Biochemist: The target is a PDZ domain-containing protein from Strongylidae, possibly just one domain of it: MPIYLTILGGPPWGMRLGNDQELRPIIARTLSNGRAAKEGVKPGDVLQSVNNIPVFTCKQAHALIQKSHGKLRLGIAK

The starting nanobody, numbered sequentially along its chain, is: EVQLQESGGGLVQAGGSLRLSCAASGSSISNYMMGWYRQAPGKQREVVAVISGDGRTRYVDSVKGRFTISRDNAKNTVYLQMNSLKPEDTAVYYCNVELSPTRGDEEWGKGTLVTVSS

In silico complex, binder last:
Amino acid sequence: MPIYLTILGGPPWGMRLGNDQELRPIIARTLSNGRAAKEGVKPGDVLQSVNNIPVFTCKQAHALIQKSHGKLRLGIAK
Amino acid sequence: EVQLQESGGGLVQAGGSLRLSCAASGSSISNYMMGWYRQAPGKQREVVAVISGDGRTRYVDSVKGRFTISRDNAKNTVYLQMNSLKPEDTAVYYCNVELSPTRGDEEWGKGTLVTVSS
């Protein structure tokens, strides 16, 4: 089941994306005390959606994140 | 600089098969994630399948069991074997190389048309 988190404040969001062993987009790391970490985003979280749009690749996720300016809604599976 | 050229598209009846090829030039693709995408008329481009440099694969649900992505690094080429084709698979198919997963650097081929008639 996905968990939905909202990060406020705009970039930098304090996270980097990568792929897991099944080529799913994941949170590869977070910046300590960064916006993403403060909202509970953790390395290893599988990224399922950005701003309610499903993502299959890191490239799709990056494009959607880059369009976000003050609010970022992530669908995550732990 | 990587350049991608697709081939193998054509007209096929439903239930048939096609094999697409994506030849890369300019640089080796062996370490990069590659993918096949498609765009049906009036629709947005969508991912079909991806393959990592080390050969791991992932497919969208609509093509699982019917399509197979593979790579031949010696030929600098990626393939898409399409079996049990359906009219809804009709689209222009594009090859993609992801040069930087975190920065979004990429190249696209020019596409090859696949038409599946009922």

Structural biologist: Every structure and binding outcome here is a prediction from modeled complexes, not a measurement.

Biochemist: With the starting nanobody as the reference, does R to Q at position 56 help or hurt?

Structural biologist: It is predicted to hurt. In CDR2, the binder's R56 hydrogen-bonds to the backbone of target D20 and lies against Q21 and L23. With glutamine, no reliable complex emerges. The shorter, neutral side chain may be unable to reproduce that bond.

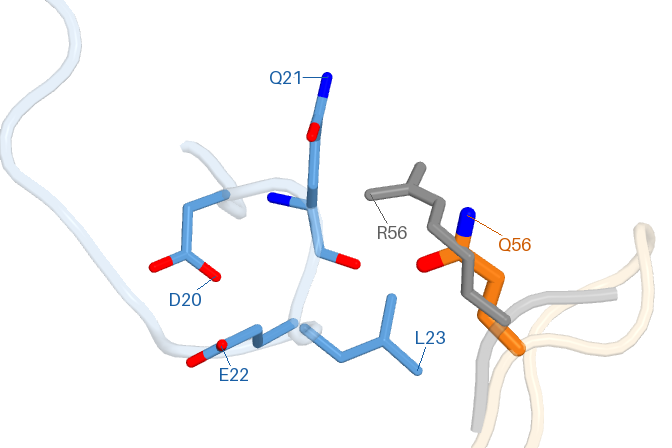
R to Q at position 56 near target D20, Q21, E22 and L23, with the old side chain gray, the new one orange and the target's residues blue. Only one of the repeated predictions is pictured each time, with dashes for its possible hydrogen bonds; the text follows the consensus of the predictions, so the two can differ.

Biochemist: Would R to N at position 58 count as affinity maturation?

Structural biologist: No, predicted affinity erodes sharply. The binder's R58, also in CDR2, rests against target L23, R24 and F56 and hydrogen-bonds to the F56 backbone. The variant cannot be placed with confidence, perhaps because asparagine is too short to span those residues.

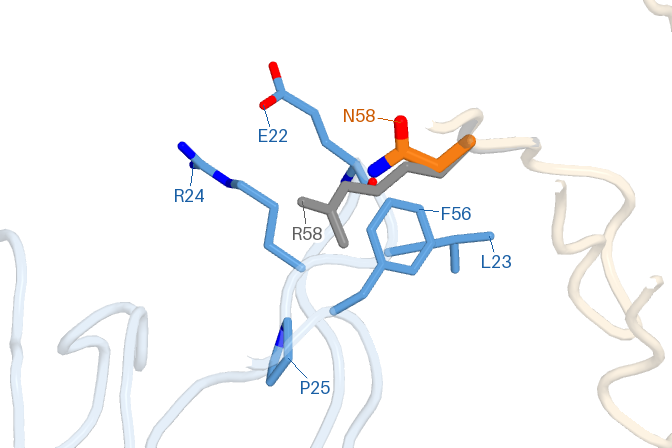
R to N at position 58, overlaid on the reference pose, with target E22, L23, R24, P25 and F56.

Biochemist: Is N to D at position 96 likely to gain or lose affinity?

Structural biologist: Lose, by prediction. N96, at the base of the binder's CDR3, only grazes target K59. An acid near a lysine sounds attractive, yet the variant's binding mode is uncertain, and the contacts don't explain why.

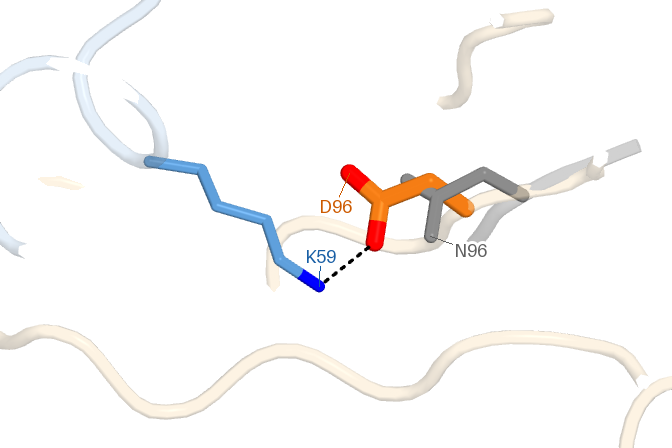
N to D at position 96, beside target K59.

Biochemist: How would you rate V to I at position 50?

Structural biologist: Most likely beneficial in the model. In the binder's CDR2, valine touches only target F56, whereas isoleucine also reaches L23 and T57. Its extra carbon plausibly fills space in a largely hydrophobic patch. This variant becomes the reference.

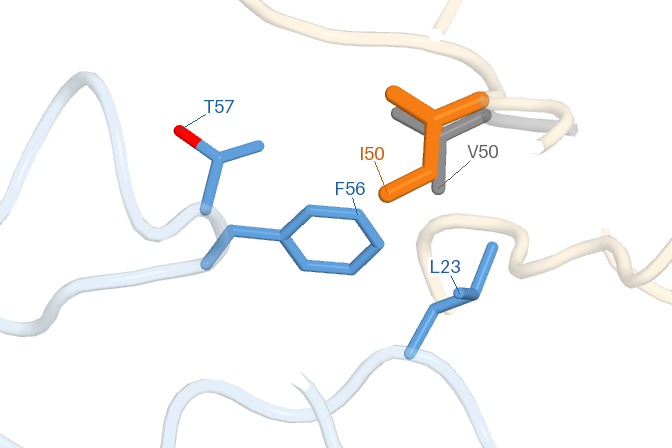
V to I at position 50, with target L23, F56 and T57.

Biochemist: Is R to M at position 56 likely to harm binding?

Structural biologist: Yes, harm is expected. Methionine keeps arginine's contacts with target Q21 and L23 but cannot donate the hydrogen bond to the D20 backbone. Together with the glutamine result, this suggests that arginine's reach and polar tip both matter.

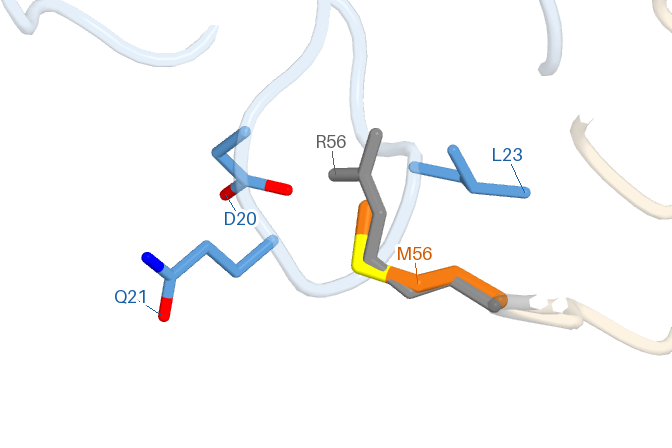
R to M at position 56, with target D20, Q21 and L23.

Biochemist: Does R to F at position 58 help or hurt?

Structural biologist: It hurts predicted binding badly, and the model finds no convincing placement. A ring might seem suited to target L23 and F56, but it lacks arginine's flexibility and offers no donor for the F56 backbone. Hydrophobic bulk apparently isn't enough.

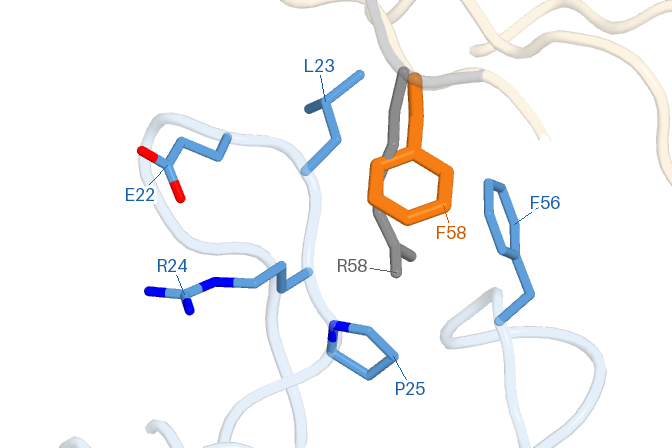
R to F at position 58, overlaid on the reference pose, with target E22, L23, R24, P25 and F56.

Biochemist: Would S to N at position 52 mature affinity?

Structural biologist: No, computed affinity falls. Asparagine touches target L23 just as this CDR2 serine does, but the binder's M33, in CDR1, loses its own contact with L23. The larger side chain may disturb the fit around that leucine.

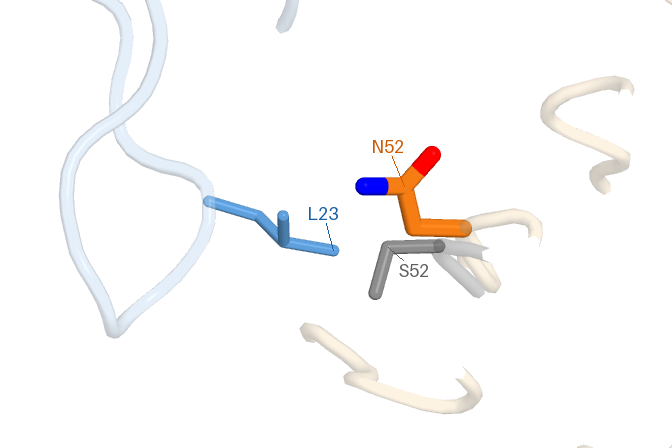
S to N at position 52, beside target L23.

Biochemist: And S to G at position 52: gain or loss?

Structural biologist: A large predicted loss, with no dependable pose. Glycine removes the side chain that meets target L23 and may also loosen CDR2. Since both a larger and a smaller residue fare worse, serine seems well sized for this spot.

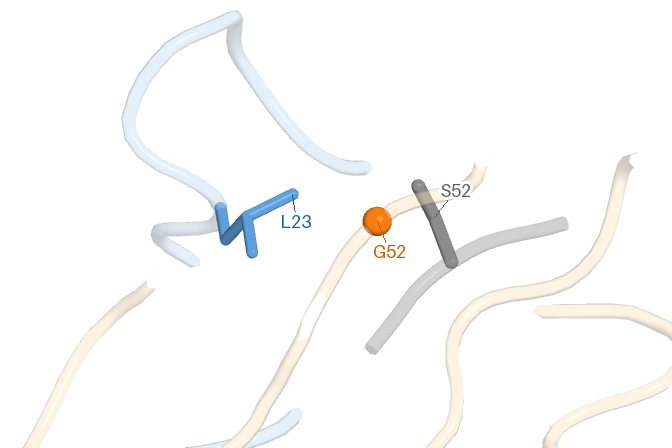
S to G at position 52, beside target L23.

Biochemist: How does T to R at position 102 rate?

Structural biologist: As a predicted benefit. The CDR3 threonine merely brushes H62 and Q66 on the target's helix. Arginine settles against H62, and its backbone hydrogen-bonds to Q66. It also approaches the positively charged target R16, but the new contacts apparently outweigh any repulsion. The substitution joins I50 in the reference.

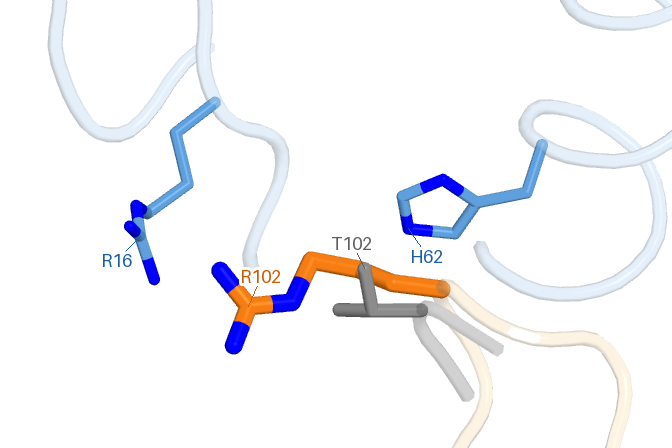
T to R at position 102, with target R16 and H62.

Biochemist: Is E to D at position 106 likely to be harmful?

Structural biologist: No, it is predicted to be about neutral. In the binder's CDR3, glutamate lies along target K59 and forms a salt bridge with it. The shorter aspartate gives up the packing but keeps the bridge, so charge probably matters more than length. The reference retains E106.

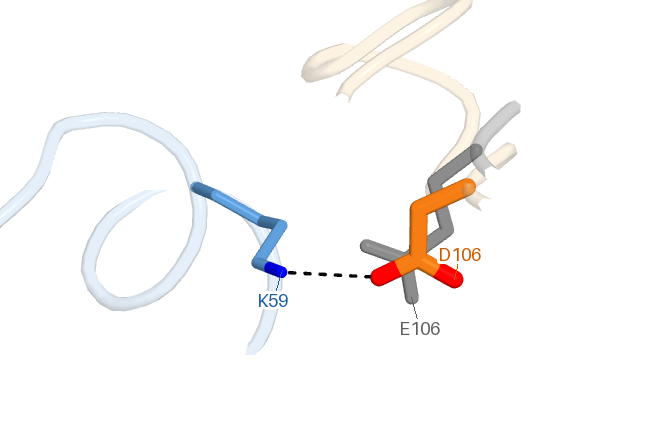
E to D at position 106, beside target K59.

Biochemist: Does N to R at position 96 help or hurt?

Structural biologist: It hurts greatly in the prediction. In the current reference, the binder's N96 hydrogen-bonds to target K59. Arginine instead presses a positive charge against that lysine, and the binder's Y37 and E98 lose their hydrogen bond and packing with K59, respectively. Contact with target T57 also passes from binder I50 to V47. Repulsion and crowding are plausible causes, though aspartate's earlier loss shows that simply choosing the opposite charge is no remedy.

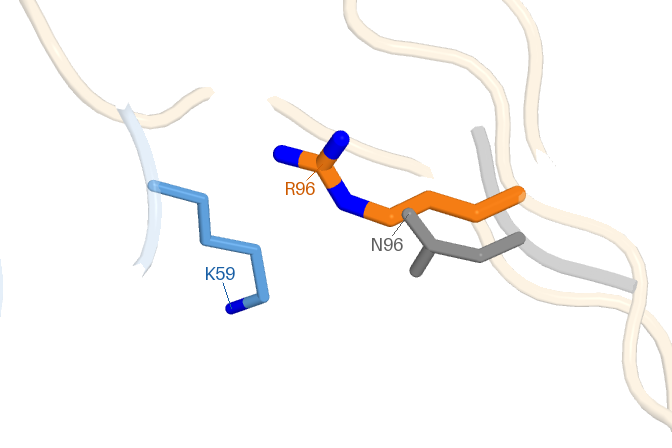
N to R at position 96, beside target K59.

Biochemist: Would P to G at position 101 be an affinity-maturing change?

Structural biologist: No, modeled affinity declines. Either residue only skims target H62, so the differences lie elsewhere. The binder's R102 loses its contact with H62 and its backbone bond to Q66, and Y37 loses its bond to K59. Glycine may leave CDR3 too flexible to hold its neighbors in place.

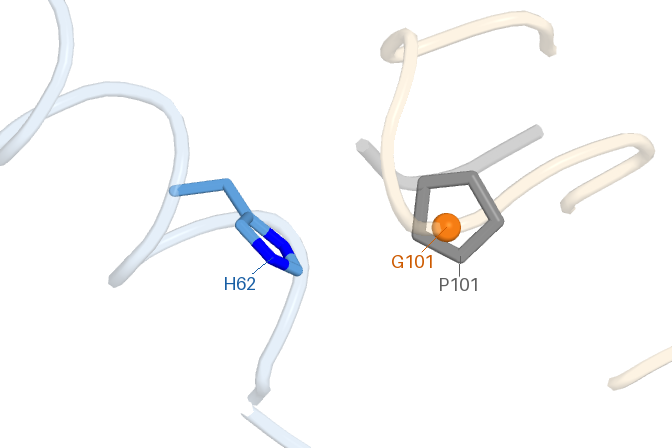
P to G at position 101, beside target H62.

Biochemist: Should T to R at the binder's position 57 gain or lose affinity?

Structural biologist: Neither; predicted affinity roughly holds. This CDR2 threonine makes only glancing contact with target E22 and L23, and arginine only with L23. The position seems to contribute little directly, and the reference keeps threonine.

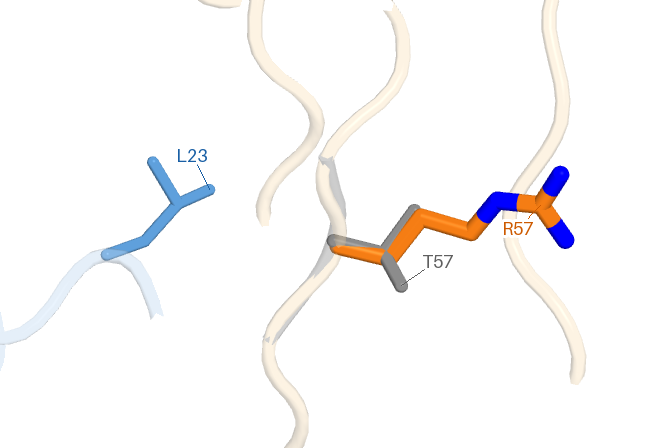
R replacing T at binder position 57, beside target L23.

Biochemist: How would you rate R to P at position 58?

Structural biologist: Very harmful, according to the model, which cannot settle on a complex. Proline can neither stretch across target L23, R24 and F56 nor supply arginine's hydrogen bond, and it may also distort the binder's backbone.

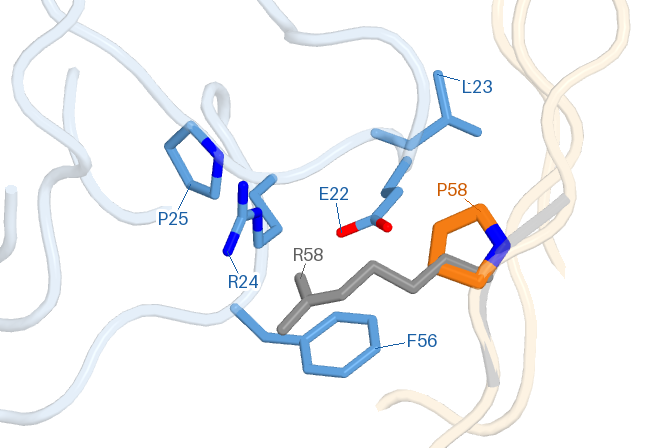
R to P at position 58, overlaid on the reference pose, with target E22, L23, R24, P25 and F56.

Biochemist: Is P to F at position 101 likely to harm binding?

Structural biologist: No, it is predicted to be beneficial. Where proline hardly reaches target H62, phenylalanine lies against C58, K59 and H62 on the helix. Next door, the binder's R102 exchanges its bond to Q66 for one to the backbone of target L17. The ring probably covers surface that proline leaves bare and glycine cannot reach. This variant is now the reference.

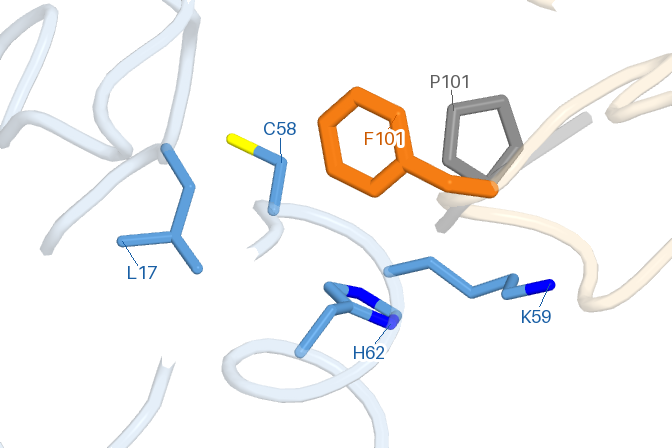
P to F at position 101, with target L17, C58, K59 and H62.

Biochemist: Does R to H at position 58 help or hurt?

Structural biologist: It hurts predicted binding severely, leaving no trustworthy pose. Histidine can donate a hydrogen bond, but it is short and mostly uncharged. It presumably cannot reach the target's F56 backbone while also covering L23 and R24, as arginine does.

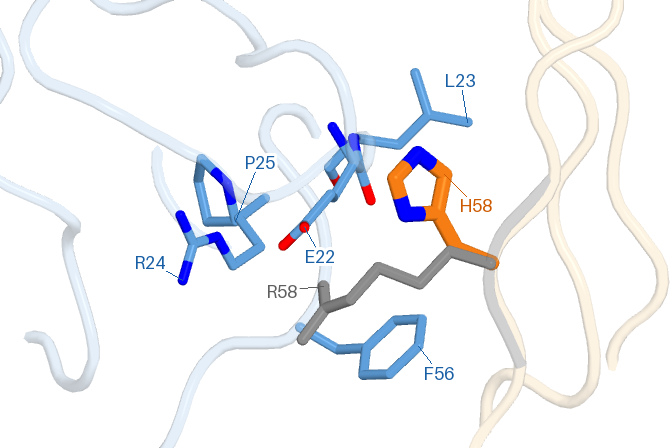
R to H at position 58, overlaid on the reference pose, with target E22, L23, R24, P25 and F56.

Biochemist: Which design comes out best overall?

Structural biologist: The one carrying V to I at position 50, P to F at position 101 and T to R at position 102. It is predicted to bind far better than the start, with a confidently modeled interface. Its sequence is: EVQLQESGGGLVQAGGSLRLSCAASGSSISNYMMGWYRQAPGKQREVVAIISGDGRTRYVDSVKGRFTISRDNAKNTVYLQMNSLKPEDTAVYYCNVELSFRRGDEEWGKGTLVTVSS

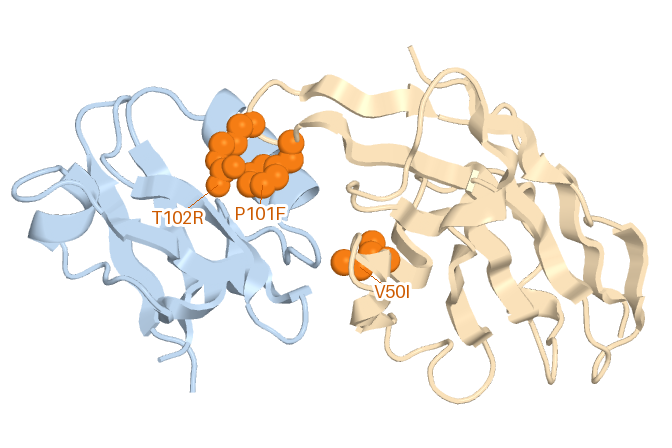
The whole final complex, with the target pale blue, the binder pale orange and the side chains that differ from the start as orange spheres.

Biochemist: So what does this target want from a binder?

Structural biologist: The predictions favor close coverage of target L23 and F56. The binder's M33 and S52 meet the leucine, framework V47 and V60 meet the phenylalanine, and the hydrophobic I50 bridges both. Arginines at binder positions 56 and 58 add packing and hydrogen bonds to the target backbone, at D20 and F56 respectively. Every replacement tried for either fares worse, especially at 58.

Around target K59, the models favor hydrogen bonds from binder Y37 and N96, packing from E98, and an acid of either length at 106. They also favor an aromatic ring at binder position 101 against the helix, and arginine at 102, which ends up against target R16 and bonded to the L17 backbone.

The predictions argue against giving up the arginines at 56 and 58, replacing the small serine at 52 with asparagine or glycine, putting glycine at 101, and placing either charge at 96.